# Nanobody design against an Hfq-related domain-containing protein from Synechococcales

Target sequence: MGSSPDRRSADLDTSQPGVRQIQAWIRAELPLSLQLSNGSNLSGRPLWIDPCFLAVEPEPGASPVLINRDAIVLLRSLA

Starting nanobody, numbered sequentially along the chain: QVQLQESGGGVVGPGGSLRLACAFSGRTSGLLVVAWFRQTPGEERDFVAAIVLYNDRTSYGDFVEGRFTITRDNAKNTVNLQMNFLKPEDTADYYCAAVRWGSTGGEYDYWGQGTQVTVSS

Computed backbone of the complex, before any changes:
Amino acid sequence: MGSSPDRRSADLDTSQPGVRQIQAWIRAELPLSLQLSNGSNLSGRPLWIDPCFLAVEPEPGASPVLINRDAIVLLRSLA
Amino acid sequence: QVQLQESGGGVVGPGGSLRLACAFSGRTSGLLVVAWFRQTPGEERDFVAAIVLYNDRTSYGDFVEGRFTITRDNAKNTVNLQMNFLKPEDTADYYCAAVRWGSTGGEYDYWGQGTQVTVSS
Repeated sequence: MGSSPDRRSADLDTSQPGVRQIQAWIRAELPLSLQLSNGSNLSGRPLWIDPCFLAVEPEPGASPVLINRDAIVLLRSLA
Repeated sequence: QVQLQESGGGVVGPGGSLRLACAFSGRTSGLLVVAWFRQTPGEERDFVAAIVLYNDRTSYGDFVEGRFTITRDNAKNTVNLQMNFLKPEDTADYYCAAVRWGSTGGEYDYWGQGTQVTVSS
């Protein structure tokens, strides 16, 4: 346990298999489907992940939507 | 809306080949993924192959074992499944499916009617 409490200074914890899976999907540029805690769903191209957010392109060429990782209930690859 | 129509199914002997086509029409510019699934009576649908339309990356179900190839033809608005070295176990109804950008359903939104592939010994 040695991580800084300041999340902006913390590294992404790649010891977590879920993080590595999402990173693999980002590298493969596979489209994802997300179910969010407010009941909404979103699909699109994943762009990057950090300790707080997953960034997704929701439509071709659109600005990314940043999704709080704590708000993701279910996440799957569409391909 | 998007309509999907499969073609190319038929009867073939073991070791044979078939080429399936999925033609899509309607509002096709917003498609995100096109995929093939298959189903035998009394079983759930199995994932066969998918192609991601923004980068042409492909993925395959484990049972494919390198025997099938998914490709797209943008000029014809089709996605094709080349199936080689067919086995009796590949006998199934094959379905084309698609999902659009912005889909809120969490799964494939559009499905074709299916085309039967029969591999007879």

All structures were predicted, and every outcome was calculated from their interfaces rather than measured.

## Step 1: W101E

W101, in the binder's CDR3, rested against target G44, R45 and the stretch from E57 to P60. Its replacement with glutamate was predicted to be very harmful, so the starting design remained the baseline. No reliable pose emerged, probably because a broad ring had given way to a negative charge near target E57 and E59.

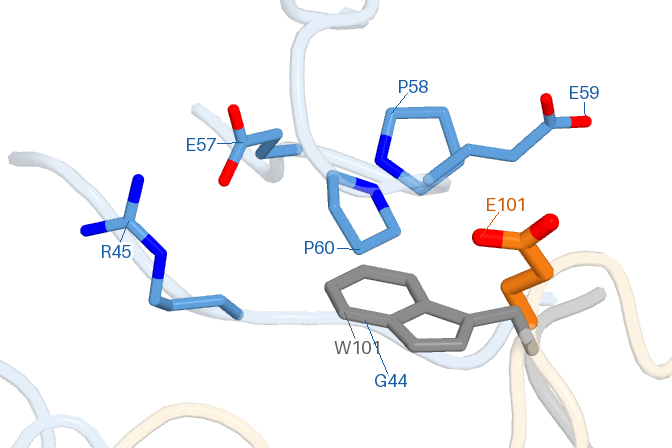
W101E is shown with the old side chain in gray, the new one in orange, and target G44, R45 and E57 to P60 in blue. Each close-up shows one of several predicted models, with close polar atoms joined by dashes; the text follows the consensus of the predictions, so the two can differ.

## Step 2: Y54Q

In CDR2, Y54 hydrogen-bonded to the backbone of target E29 and lay against E29, P31 and R45. The calculation strongly disfavored glutamine here and could not place the binder with confidence. Glutamine can form hydrogen bonds, which suggested that the tyrosine's shape and reach mattered too.

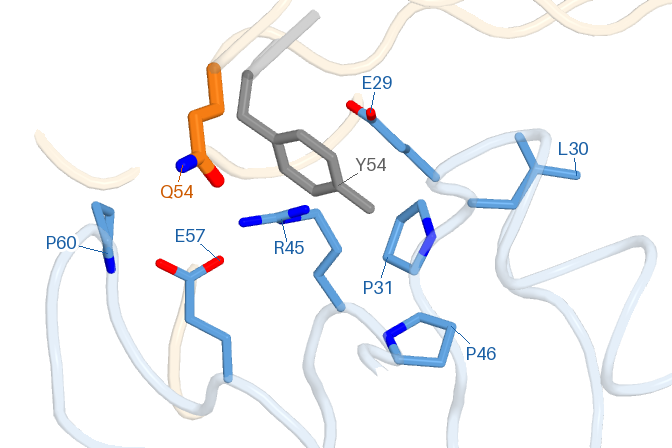
Y54Q is shown with target residues including E29, P31 and R45.

## Step 3: L32F and Y108L

L32 in CDR1 touched target P31, while Y108 in CDR3 hydrogen-bonded to the backbone of target L78. Together, the replacements were predicted to diminish binding. The pose became uncertain. Phenylalanine may have crowded the site, and leucine lacks tyrosine's hydroxyl, but neither effect was isolated.

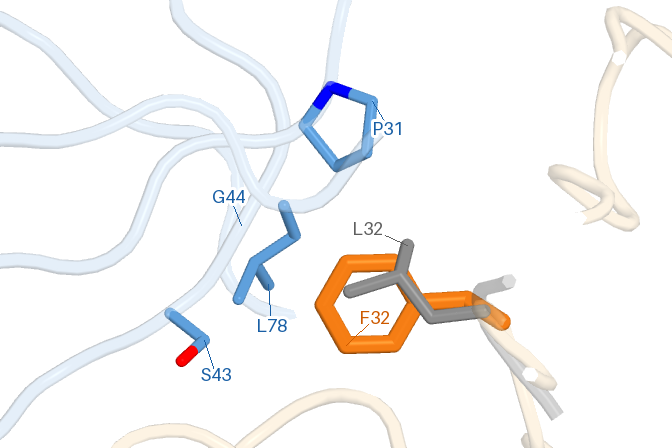
L32F appears beside target P31, S43, G44 and L78.

## Step 4: R57A and G106L

R57 in CDR2 lay against target A28 and hydrogen-bonded to its backbone, whereas G106 in CDR3 only grazed target S33 and R76. This pair was predicted to be helpful and entered the baseline.

A57 made little contact, but L106 settled against target Q35 and N41, and its backbone bonded to R76. Binder T104 gained packing with target N41 and binder G105 a hydrogen bond to target S33, although W101 lost its contact with target E57. Better seating of CDR3 may explain the gain, though removing the arginine could also have contributed.

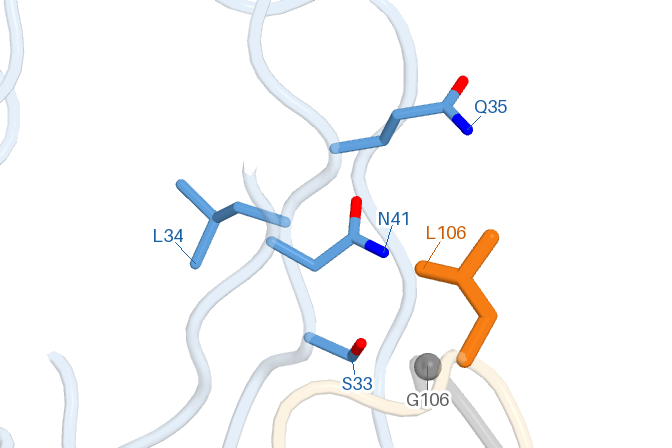
G106L is drawn with target S33, L34, Q35 and N41.

## Step 5: L106W and Y108L

The binder's new L106 contacted target Q35, N41 and R76, and its Y108 still bonded to the backbone of target L78. The calculation disfavored replacing them with tryptophan and leucine.

W106 spread across target S33 to Q35 and L74 to R76, yet L108 hardly reached the target, and binder T104 and G105 surrendered their recent gains. The wider footprint apparently did not make up for the lost hydrogen bonds.

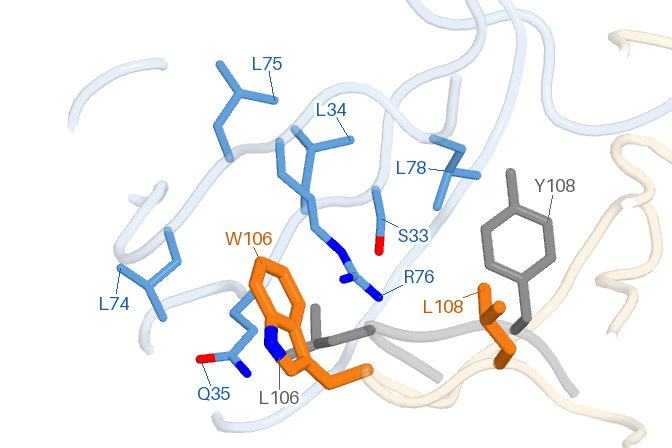
L106W and Y108L are shown with target S33 to Q35, L74 to R76, and L78.

## Step 6: L32V and L106G

This step shortened binder L32, which touched target P31, and removed the side chain of binder L106 from target Q35 and N41. Predicted binding diminished.

V32 still met P31, but G106 held no lasting contact. Binder Y54 also lost its packing against target E29 and P31, and binder S103 its bond to target S43. Trimming both leucines may have loosened the neighboring contacts.

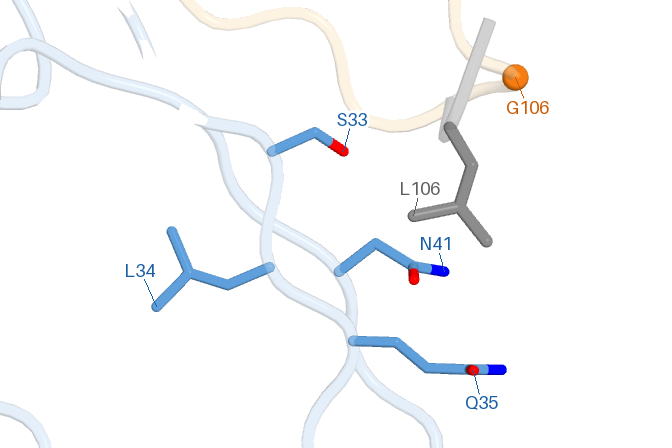
L106G appears with target S33, L34, Q35 and N41.

## Step 7: S59R and Y108F

S59 in CDR2 sat against target A79, and binder Y108 bonded to the backbone of target L78. The combined replacement was predicted to be harmful.

R59 added a hydrogen bond to the A79 backbone, but F108 only brushed L78, and binder T104 lost its packing with target N41. The missing tyrosine hydroxyl was a plausible cause, though an effect of the arginine could not be excluded.

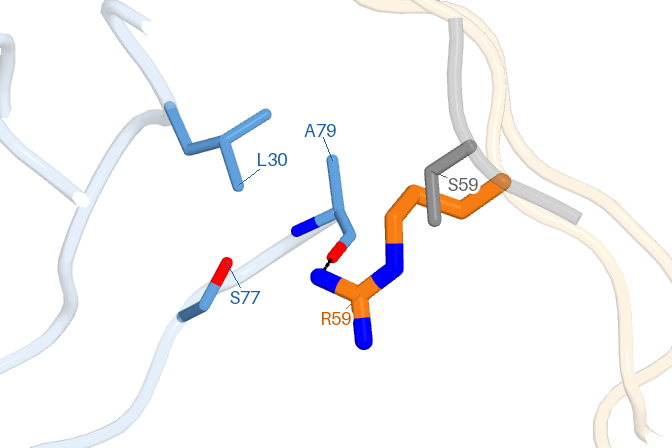
S59R is drawn beside target L30, S77 and A79.

## Step 8: L32H and V99L

Binder L32 leaned on target P31, and V99 in CDR3 on target L78. Histidine and leucine in their place were disfavored by the calculation.

Both kept those contacts, and new hydrogen bonds reached target A28, P58 and R76. However, binder V33 and Y54 came away from target P31, and binder T104 lost its bond to target N41. Those losses may have outweighed the additions.

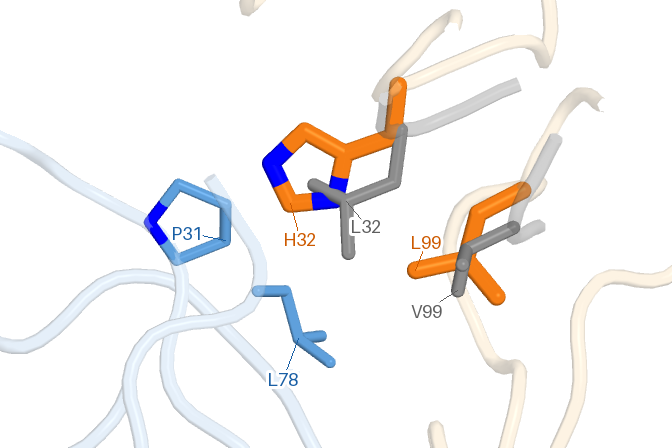
L32H and V99L are shown with target P31 and L78.

## Step 9: N55I and E107V

N55 in CDR2 hydrogen-bonded to the backbone of target E29, while E107 in CDR3 made only glancing contact with target R76. The replacements were predicted to be harmless but brought no clear gain, so the baseline stood.

I55 packed against E29 instead, perhaps offsetting the missing bond. V107 had no consistent partner, and binder L106 lost its backbone bond to R76.

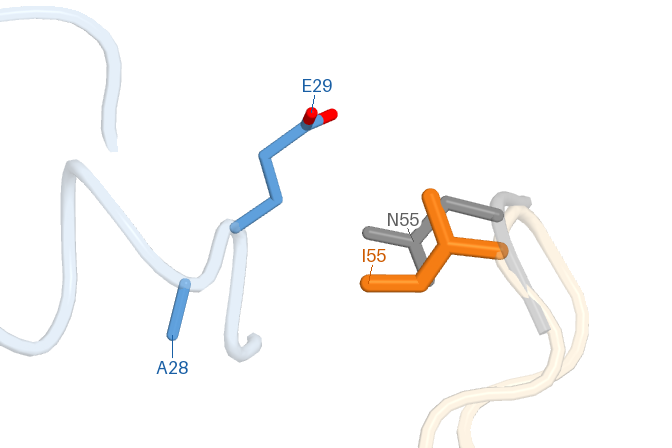
N55I appears next to target A28 and E29.

## Step 10: Y54H and W101Y

Binder Y54 engaged target E29, P31 and R45, and binder W101 covered target R45 and P58 to P60. Giving both positions smaller rings was predicted to diminish binding sharply. No dependable complex was obtained. Alongside the first two steps, this suggested that at least one site needed a particular ring size or shape.

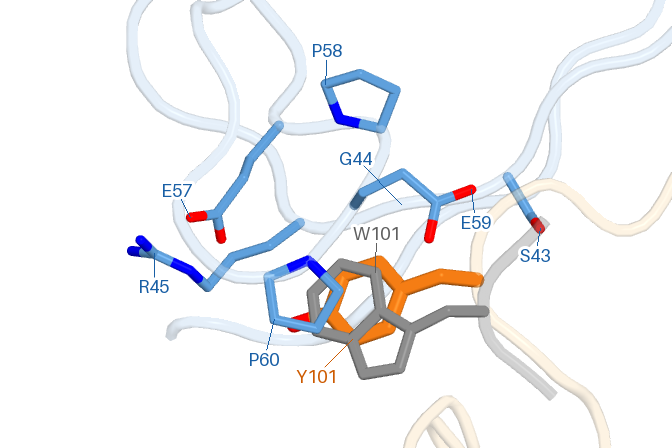
W101Y is drawn with target S43 to R45 and E57 to P60.

## Step 11: Y54W and S103K

Binder Y54, on target E29, P31 and R45, was enlarged along with S103 in CDR3, whose backbone bonded to target S43. The calculation disfavored the pair. With the binder's placement unresolved, contacts offered no explanation. Tryptophan may have fitted poorly, or lysine may have brought an unsuitable charge.

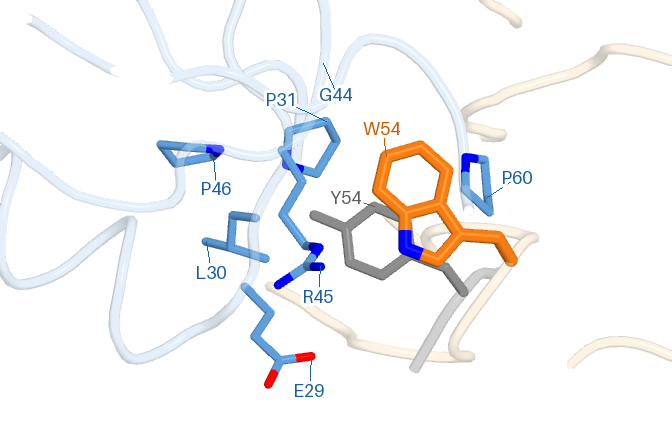
Y54W is shown among target residues including E29, P31, R45 and P60.

## Step 12: L32I and S103D

In the baseline, L32 met target P31 and the S103 backbone bonded to target S43. Isoleucine and aspartate at these positions were predicted to be highly harmful. The model gave no trustworthy pose. Altered branching at 32 and the cost of burying a charge at 103 were both possible reasons.

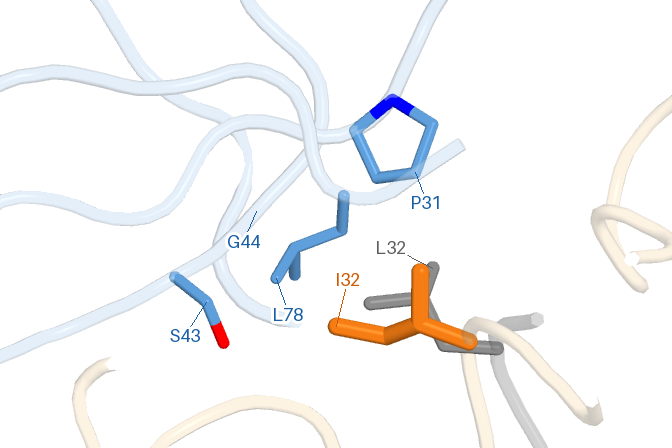
L32I appears with target P31, S43, G44 and L78.

## Step 13: S103I

Binder S103, with its backbone bond to target S43, was next replaced alone. Isoleucine was predicted to boost binding greatly and joined R57A and G106L in the baseline.

I103 nestled against target L42, a hydrophobic pairing that serine could not offer. Binder L32, V33 and W101 gained contacts with target S43, L78 and G44, respectively. Meanwhile V33 left target P31, binder A50 left target A79, and binder T104 lost its bond to target N41. The benefit probably reflected both the nonpolar contact and this wider resettling.

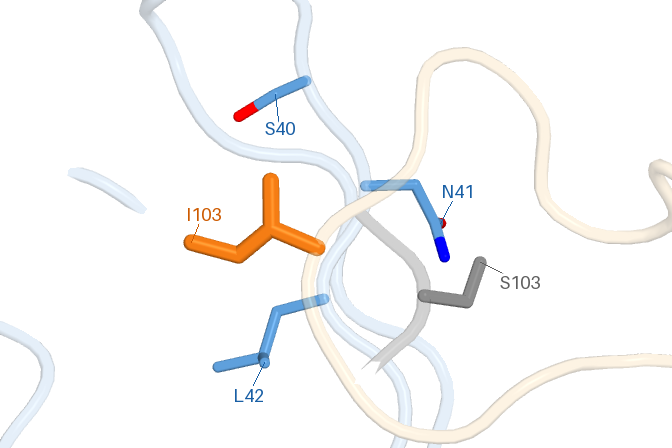
S103I is shown near target S40, N41 and L42, with the old binder laid onto the new pose.

## Step 14: L32D

Binder L32 now lay against target P31, S43 and G44. Aspartate there was heavily disfavored by the calculation. No convincing pose remained, likely because a carboxylate would have to shed water against a patch with no positive charge to compensate.

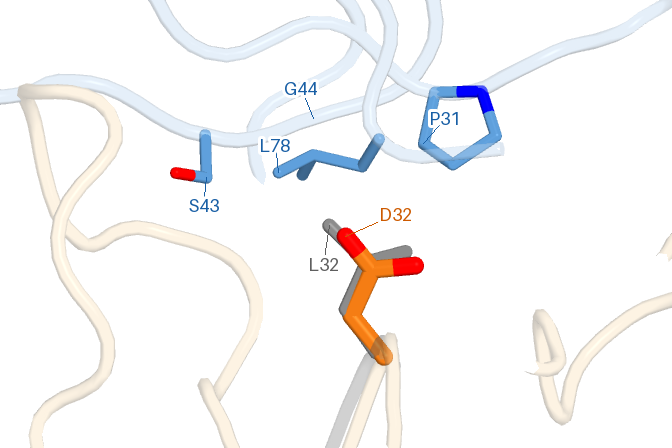
L32D is laid onto the earlier design's pose beside target P31, S43, G44 and L78.

## Step 15: A50S and G102I

A50 in CDR2 scarcely reached target L78, whereas G102 in CDR3 made backbone-to-backbone hydrogen bonds with target S43 and P58. These replacements were predicted to diminish binding severely.

The complex could not be modelled reliably. A branched side chain at 102 may have prevented the close approach that glycine allowed, although A50S was not tested separately.

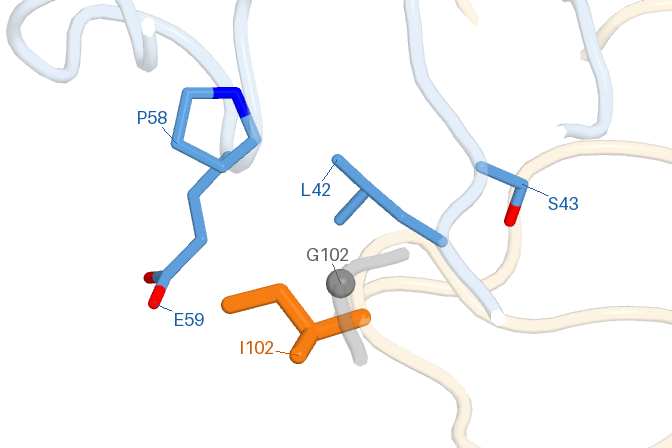
G102I is drawn with target L42, S43, P58 and E59.

## Step 16: L106G and E107V

By now binder L106 only skimmed target N41. Binder E107 touched target S33 and L78, hydrogen-bonded to S33 and formed a salt bridge with R76. The calculation favored glycine and valine here, and both were carried forward.

V107 rested against R76, while G106 made little contact. Binder G105 gained a backbone bond to N41 and binder Y108 packed against L78, while V99 and I103 lost their contacts with target L78 and L42. Neither replacement had brought a gain in its earlier pairing, so the benefit may have depended on their combination or on the loop's arrangement after S103I. The contacts alone did not explain it.

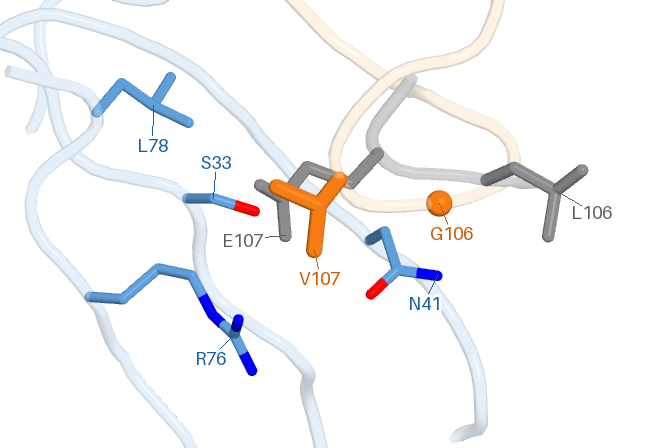
E107V and L106G are shown with target S33, N41, R76 and L78.

## The final design: R57A, S103I and E107V

The design from step 16 was the best overall, and the calculation strongly favored it over the start. Binder position 106 had returned to glycine, leaving three replacements.

Final sequence: QVQLQESGGGVVGPGGSLRLACAFSGRTSGLLVVAWFRQTPGEERDFVAAIVLYNDATSYGDFVEGRFTITRDNAKNTVNLQMNFLKPEDTADYYCAAVRWGITGGVYDYWGQGTQVTVSS

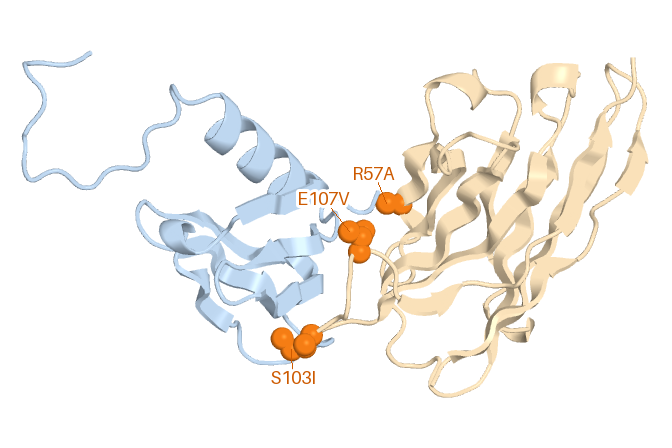
The whole final complex is shown with the target in pale blue, the binder in pale orange, and side chains that differ from the start as orange spheres.

The predictions favored two aromatic anchors on the binder: Y54 against target E29, P31 and R45, and W101 across target G44, R45 and E57 to P60. They also favored leucine at binder position 32, beside target P31 and S43. Every variant there fared worse, although only aspartate was tested alone.

In CDR3, isoleucine at 103 gave the clearest predicted gain, even though its contact with target L42 did not persist. The preferred loop used the backbones of G102, T104 and G105 to bond with target S43, P58 and N41, and placed V107 on target R76 and Y108 on target L78. Support for the binder's A57, G102, G106, V107 and Y108 came only from paired replacements.

The calculations argued against changing either aromatic anchor, placing acidic residues at binder positions 32 or 101, and, less certainly, adding bulk at 102 or charge at 103. Extra contacts did not improve predicted binding reliably when established ones were lost in exchange.